# Fitting a nanobody to a GGDEF domain-containing protein

How does a binder cover a surface where leucine and alanine lie among polar side chains, exposed backbone and charges of both signs? Burying nonpolar atoms is generally favorable, but each polar group that gives up water needs a new partner. That is the problem posed by the helices and loops of this site, on a GGDEF domain-containing protein from Nitrobacteraceae.

Target sequence: MNDLHTWLSQQHHGLRTFRTFQQKLETLGRDDPAQRGLCRLLSGLVGSYVEAFDEAPLPVEVADGAYHRLLTLVASIDLNADADRRIADINRVAESRLWQ

Starting nanobody: QVQLVESGGGLVQAGGSLRLSCAASGFTVSDYFTGWYRQAPGKQRELVAAIYPSGTTTYADFVEGRFTISRGNAKNTVYLQMNSLSVEDTAVYYCATVPVDSRGFPDIYWGQGTQVTVSS

Folding the sequences together gives this model.
């Protein structure tokens, strides 16, 4: 997850970034069982945003907002924390939205 | 009230070193993510280095082992030691933290930034 955060921090805010991030999550979840649940939750979150704006107008304010929400959410996750913190991080992702 | 104050920037010759400090108040630096970001003129702000509550550190690929992030618990401060600086490292450097509120929502707080200028 930390490498995905670093990669995301360097990207443009367009929908392609979110599609690529989703692909990276799928690879990470396949390759690392310890992150698989988190990767599936994040992939669902990103996927619903991508579906909402696939072949639809995407205002700059919405794209910027979604990017910063995703970046902030990923920054809040600590994979080397204890189990209680790990559960709290998963629940926070499950309750999150990228757009209004 | 969360506050972050960066210091330690300045003018340095290529190959030189600087140590940046991010003094925190209103929270304990070991409780939340802290990241150093930079923004060069005309570019987007990008992550340079981060330290997580667990003590895990991460670095952008362009750092190439030249920078080290650390915490000073007694001073509630996060540091960025920057060695072997090049002109491409010229930017405003910001620290940021992402506390999670009582409702479980993360929010990002930024410092004011400190200018780093590397001359050749």
């Amino acid at each position: 997850m930390n490498d995905l955060h670093t990669w995301l921090s360097q990207q443009h805010h367009g929908l392609r970034t979110f599609r690529t991030f989703q692909q990276k999550l799928e690879t990470l979840g396949r390759d690392d069982p310890a992150q698989r649940g988190l990767c599936r939750l994040l992939s669902g979150l990103v996927g619903s945003y991508v579906e909402a704006f696939d072949e639809a107008p995407l205002p700059v304010e919405v794209a910027d907002g979604a990017y910063h929400r995703l970046l902030t959410l990923v920054a809040s996750i600590d994979l080397n924390a204890d189990a209680d913190r790990r559960i709290a991080d998963i629940n926070r992702v499950a309750e999150s939205r990228l757009w209004q | 009230q969360v506050q972050l104050v960066e210091s330690g920037g300045g003018l340095v010759q290529a190959g030189g070193s600087l140590r940046l400090s991010c003094a925190a108040s209103g929270f304990t630096v070991s409780d939340y993510f802290t990241g150093w970001y930079r923004q060069a003129p005309g570019k987007q702000r990008e992550l340079v280095a981060a330290i997580y509550p667990s003590g895990t550190t991460t670095y952008a690929d362009f750092v190439e082992g030249r920078f080290t992030i650390s915490r000073g618990n007694a001073k509630n401060t996060v540091y960025l030691q920057m060695n072997s600086l090049s002109v491409e490292d010229t930017a405003v450097y910001y620290c940021a933290t992402v506390p999670v509120d009582s409702r479980g929502f993360p929010d990002i707080y930024w410092g004011q930034g400190t200018q780093v200028t590397v001359s050749s």

Every structure and outcome here is computed, and none is measured in an experiment. Numbering runs sequentially along each chain, not by an antibody scheme. All mutations are in the nanobody, whose binding loops are CDR1, CDR2 and CDR3. Each variant is built on and compared with the baseline, the best design so far.

## Phe33Leu

Could Phe33Leu cost the binder some of its grip?

Prediction: Yes, the grip loosens. In CDR1, Phe33 rests against the target's His5 and Ala75. The variant cannot be placed reliably, perhaps because leucine lacks the ring's broad face. Phe33 stays.

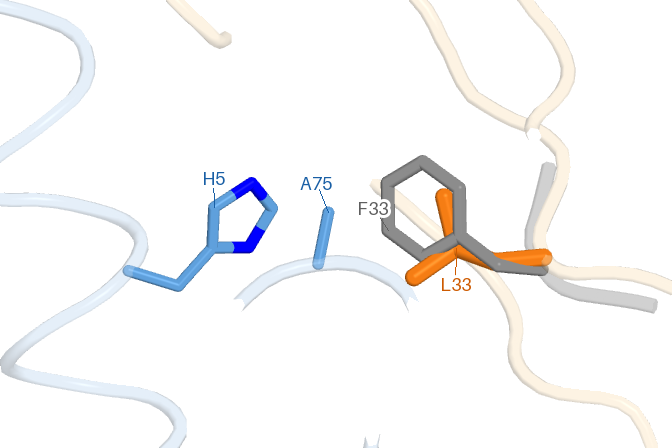
Phe33Leu, with the old side chain gray, the new one orange, and target His5 and Ala75 blue. Only one of the repeated predictions is pictured each time, with dashes for its possible hydrogen bonds; a bond that most other predictions lack is treated as absent in the text.

## Ser54His + Phe105Arg

Would the nanobody bind better or worse after Ser54His + Phe105Arg?

Prediction: Worse, apparently. Ser54 in CDR2 makes hydrogen bonds to target Asp78 and lies against Asn80, while Phe105 in CDR3 only grazes target Glu95. Histidine may not fit serine's niche, but no dependable pose emerges and either mutation could be responsible. Neither is kept.

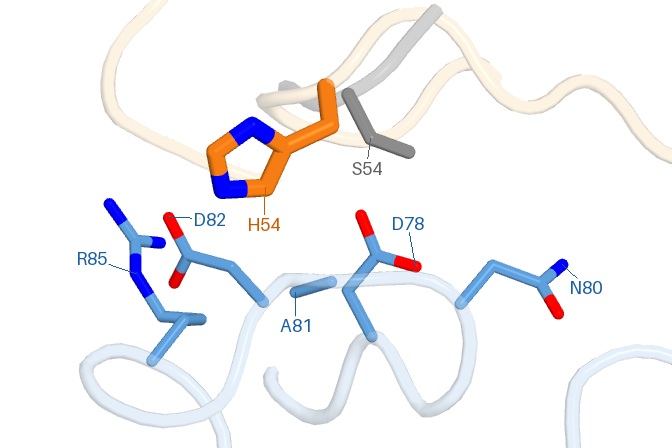
Ser54His near target Asp78, Asn80 and Arg85.

## Gly104Gln + Ile108Asn

Is Gly104Gln + Ile108Asn an upgrade?

Prediction: No, a downgrade. In CDR3, Gly104 and Ile108 merely brush target Arg92 and Thr72, respectively. The variant's placement is uncertain, so contacts cannot explain the loss. Both mutations are dropped.

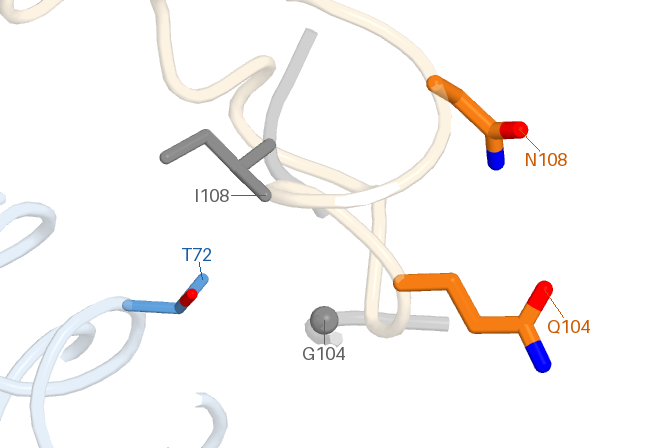
Gly104Gln + Ile108Asn laid onto the baseline's pose, with target Thr72.

## Pro106Gln

Does the Pro106Gln variant gain or lose affinity?

Prediction: It loses affinity. Pro106 in CDR3 nestles among target Thr72, Leu73, Ser76 and Arg92, whereas glutamine yields no trustworthy arrangement. Proline probably supplies both a compact nonpolar surface and a stiffer loop, and it stays.

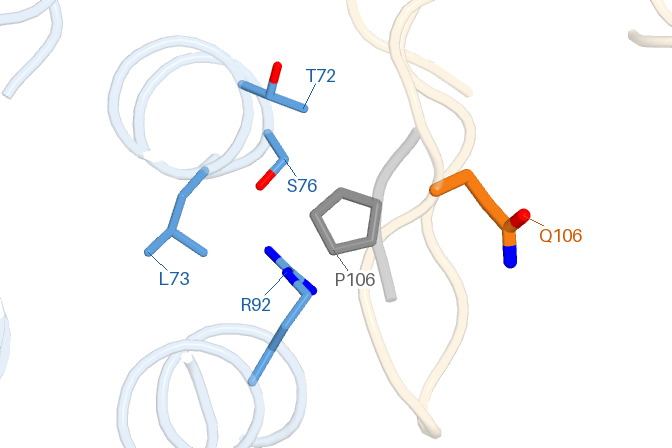
Pro106Gln among target Thr72, Leu73, Ser76 and Arg92.

## Thr56Ser + Thr58Ile

Is binding impaired by Thr56Ser + Thr58Ile?

Prediction: Not at all; it's greatly enhanced. In CDR2, Ser56 keeps threonine's hydrogen bond to target Asn80 and adds packing there. Ile58 meets target Asn2, as Thr58 does, but with a wholly nonpolar side chain.

Elsewhere, the binder's Tyr37 and Glu46 gain hydrogen bonds to target His5 and Gln10, respectively. Its Tyr52 trades a bond to target His5 and packing against Asn2 for a bond to the Ala75 backbone, while its Pro53 eases off target Asp78. The interface seems to resettle, though neither mutation can claim the credit alone. This becomes the baseline.

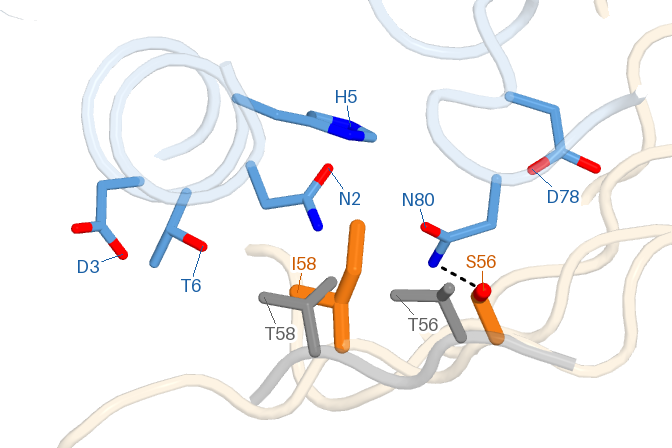
Thr56Ser + Thr58Ile near target Asn2, His5 and Asn80.

## Ser56Glu + Ile108Met

Could Ser56Glu + Ile108Met weaken the binder's grip?

Prediction: Yes, the grip loosens. Glu56 retains the hydrogen bond to target Asn80 and adds one to Asn2, but brings its negative charge near Asp78. Met108 extends isoleucine's contact with target Thr72 to Leu71. Repulsion may outweigh these additions, and the pair is set aside.

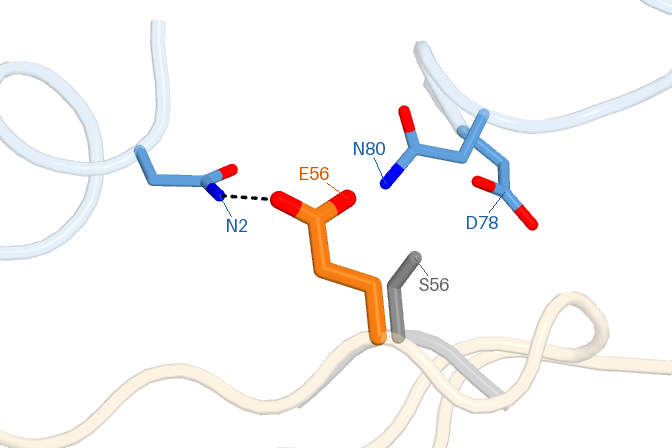
Ser56Glu beside target Asn2, Asp78 and Asn80.

## Phe105Tyr

Would binding be better or worse after Phe105Tyr?

Prediction: Neither, it should be similar. Phe105 hardly reaches target Glu95, and tyrosine finds no lasting partner, suggesting a peripheral position. The binder's Pro106 and Ile108 lose packing against target Ser76 and Thr72, respectively, at no evident cost. Phe105 stays.

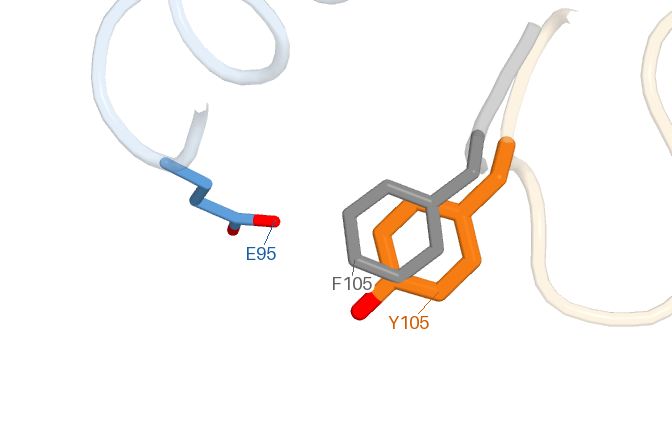
Phe105Tyr with target Glu95.

## Thr57Ile + Val100Ile

Is Thr57Ile + Val100Ile an upgrade?

Prediction: Yes, an upgrade. In CDR3, Val100 skims target Arg92, while the longer isoleucine settles against it, plausibly using arginine's hydrocarbon stem. Framework Leu47 also gains contact with target Thr6. Position 57 in CDR2 has no steady partner before or after, but could contribute indirectly. Both mutations join the baseline.

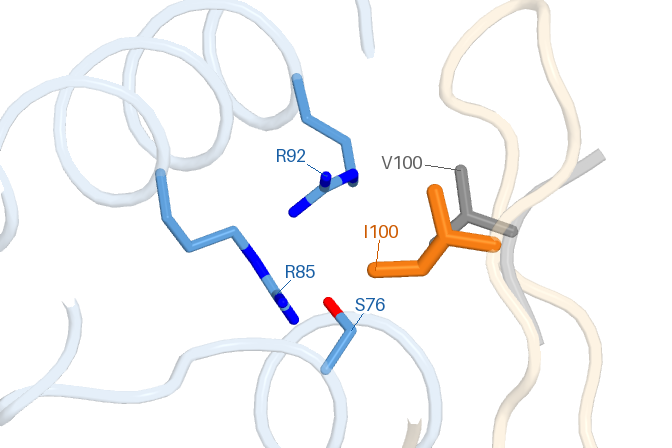
Val100Ile near target Ser76, Arg85 and Arg92.

## Ile108Met

Does Ile108Met alone gain or lose affinity for the target?

Prediction: It gains affinity. Ile108 only brushes target Thr72, whereas methionine lies against both Leu71 and Thr72, probably thanks to its longer, flexible chain. This points to Ser56Glu as the likely liability in the earlier pairing, although the baseline differs. Met108 is carried forward.

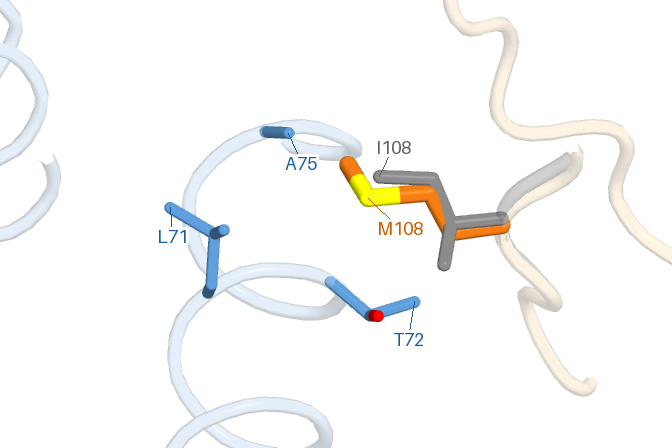
Ile108Met beside target Leu71, Thr72 and Ala75.

## Ser54Gly + Asp107Arg

Is binding impaired by Ser54Gly + Asp107Arg?

Prediction: Yes, severely impaired. Gly54 gives up serine's hydrogen bonds to target Asp78 and its packing against Asn80, leaving a faint touch on Asp78. Position 107 in CDR3 grazes target Thr72 either way. The lost bonds are the likelier cause, though the charge reversal may matter too. The baseline stands.

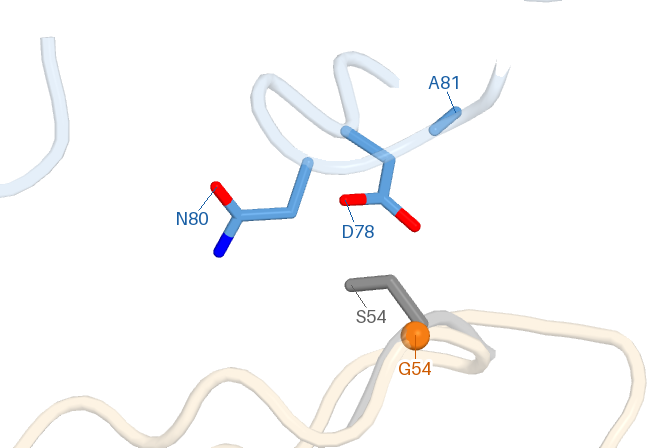
Ser54Gly near target Asp78, Asn80 and Ala81.

## Ile58Ser + Pro99Leu

Could Ile58Ser + Pro99Leu cost the binder some grip?

Prediction: Yes, the grip loosens. Ser58 replaces isoleucine's packing against target Asn2 with glancing contacts to Asn2 and Thr6. The binder's Tyr52 returns to target Asn2 and His5, losing its bonds to the Ala75 and Ile77 backbone. Ile58 may therefore help position Tyr52. Position 99 makes no steady contact in either form, but losing proline could alter CDR3. Neither mutation is kept.

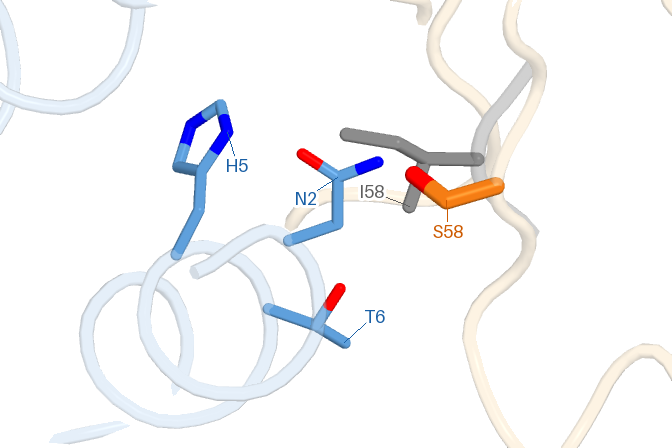
Ile58Ser beside target Asn2, His5 and Thr6.

## Phe33Met + Tyr52Ile

Would the nanobody bind better or worse after Phe33Met + Tyr52Ile?

Prediction: Much worse. Phe33 covers target His5 and Ala75, while Tyr52 in CDR2 bonds to the backbone of target Ala75 and Ile77 and leans on both residues and Asp78. Without these rings, no convincing pose appears. Isoleucine cannot replace tyrosine's hydroxyl, but each mutation's share is unknown. Both rings stay.

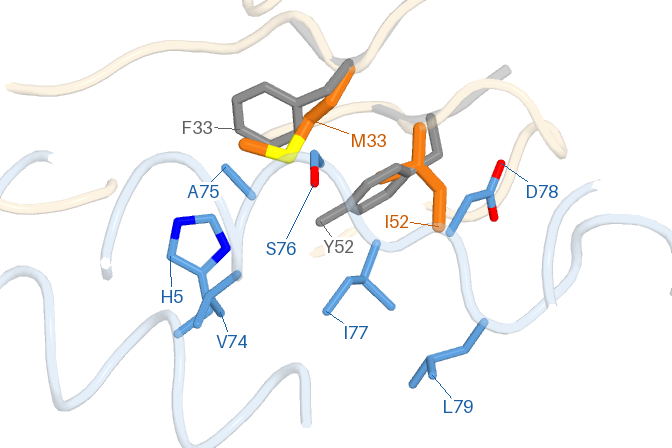
Phe33Met + Tyr52Ile laid onto the baseline's pose, with target His5, Ala75, Ile77 and Asp78.

## Pro53Asp

Is Pro53Asp an upgrade?

Prediction: No, a downgrade. Pro53 in CDR2 lightly touches target Asp78. Aspartate forms a salt bridge with target Arg85 but sits near the like-charged Asp78, and the binder's Ser54 loses its backbone hydrogen bond to that residue. Repulsion and disturbed neighbors seem to outweigh the bridge. Pro53 stays.

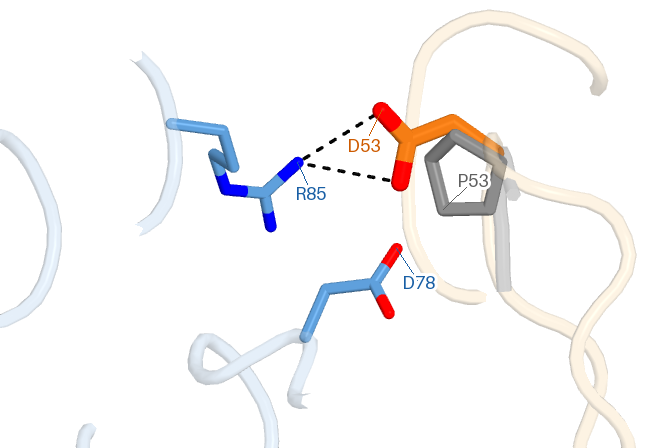
Pro53Asp with target Asp78 and Arg85.

## Ser56Gln + Pro106Arg

Does the Ser56Gln + Pro106Arg variant gain or lose affinity?

Prediction: It loses affinity. Gln56 touches target Asn80 but bonds to Asn2 instead. Arg106 forfeits proline's packing against target Thr72 and Arg92, and the binder's Ile100 and Gly104 also lose their hold on Arg92. As with Pro106Gln, CDR3 may suffer without its proline, though Gln56 could contribute. The baseline is unchanged.

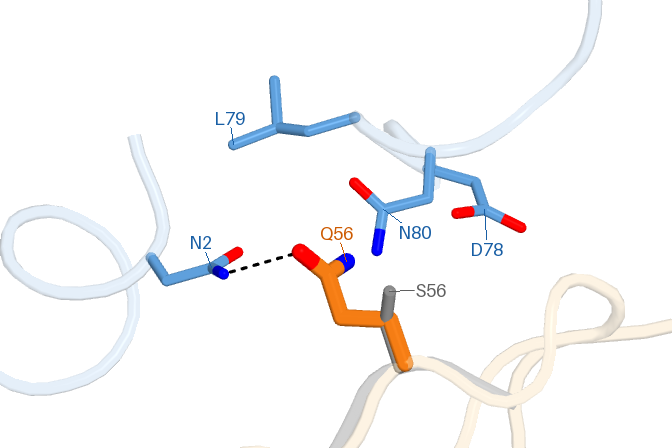
Ser56Gln near target Asn2, Asp78 and Asn80.

## Met108Tyr

Is binding impaired by Met108Tyr?

Prediction: Yes, greatly impaired. Tyrosine keeps methionine's contacts with target Leu71 and Thr72 and adds Ala75, yet framework Tyr37 loses its hydrogen bond to target His5. The rigid ring may nudge the interface out of register despite touching more of the target. Met108 stays.

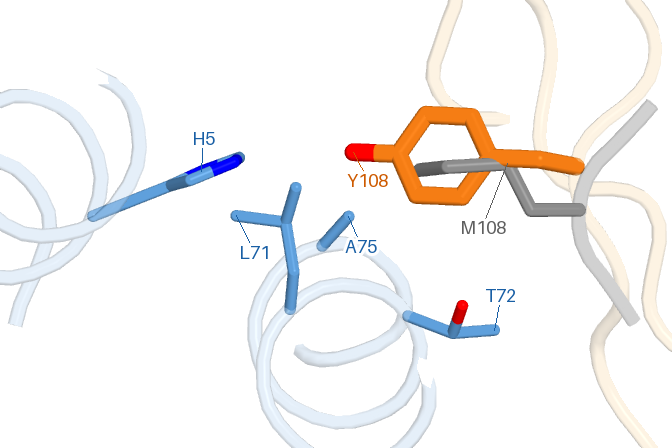
Met108Tyr with target His5, Leu71, Thr72 and Ala75.

## Met108Arg

Could Met108Arg weaken the binder's grip?

Prediction: Yes, the grip loosens. Arginine preserves the packing against target Leu71 and Thr72 and adds hydrogen bonds to Thr72 and the Leu71 backbone. These contacts do not explain the loss; partly removing a charge from water may cost more than the bonds repay. Methionine remains.

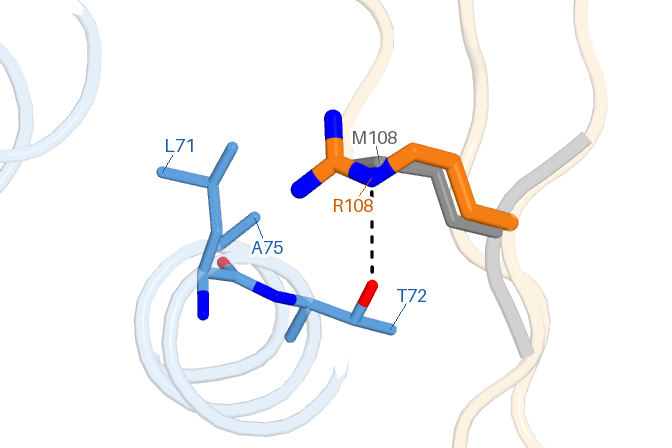
Met108Arg beside target Leu71, Thr72 and Ala75.

## Pro53Leu + Ser56Arg

Would binding be better or worse after Pro53Leu + Ser56Arg?

Prediction: Worse, apparently. Leu53 reaches beyond proline's light contact to lie against target Asp78 and Arg85. Arg56 touches target Asn80 without serine's hydrogen bond. The binder's Tyr52 again trades its bonds to the target backbone for one to His5, suggesting that the added bulk shifts CDR2. Neither mutation is kept.

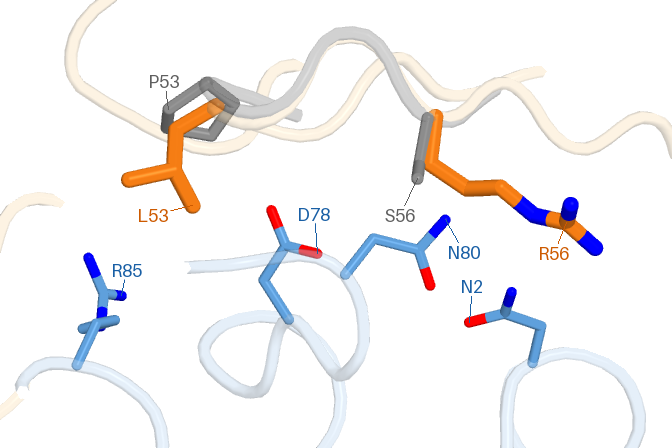
Pro53Leu + Ser56Arg near target Asn2, Asp78, Asn80 and Arg85.

## Thr56Ser + Thr57Ile + Thr58Ile + Val100Ile + Ile108Met

The best design overall carries these mutations. It is predicted to bind far better than the start, with moderate confidence in its modelled interface.

Final sequence: QVQLVESGGGLVQAGGSLRLSCAASGFTVSDYFTGWYRQAPGKQRELVAAIYPSGSIIYADFVEGRFTISRGNAKNTVYLQMNSLSVEDTAVYYCATVPIDSRGFPDMYWGQGTQVTVSS

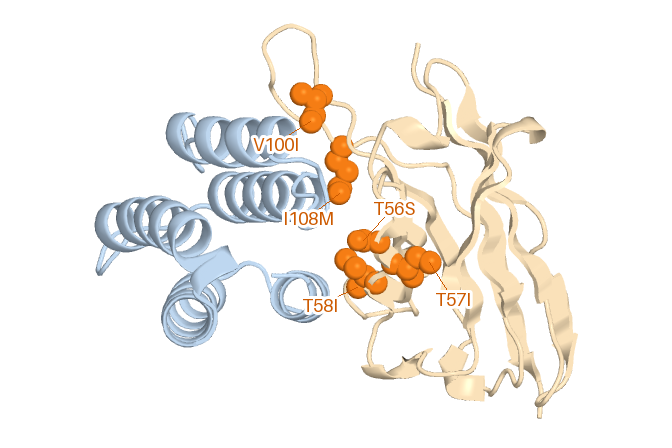
The final complex, with the target pale blue, the binder pale orange and side chains that differ from the start as orange spheres.

## What does this target want from a binder?

The predictions favor aromatic rings at binder positions 33 and 52: phenylalanine against target His5 and Ala75, and tyrosine bonding to the Ala75 and Ile77 backbone. Facing target Asp78 and Asn80, they favor small hydrogen-bonding serines at 54 and 56, with proline at 53. Framework Tyr37, Glu46 and Leu47 add modelled hydrogen bonds to target His5, Gln10 and Ser9, respectively.

Elsewhere they favor fitted nonpolar side chains: the binder's Ile58 on target Asn2, Val98 on Ser76, Ile100 and Pro106 on Arg92, and flexible Met108 on Leu71 and Thr72.

They disfavor negative charge near target Asp78, bulkier residues at binder positions 53, 54 and 56 (on evidence mostly from paired mutations), replacing Pro106, and tyrosine or arginine at 108. An added contact seems most useful when it leaves the neighboring hydrogen bonds intact and brings no poorly placed charge.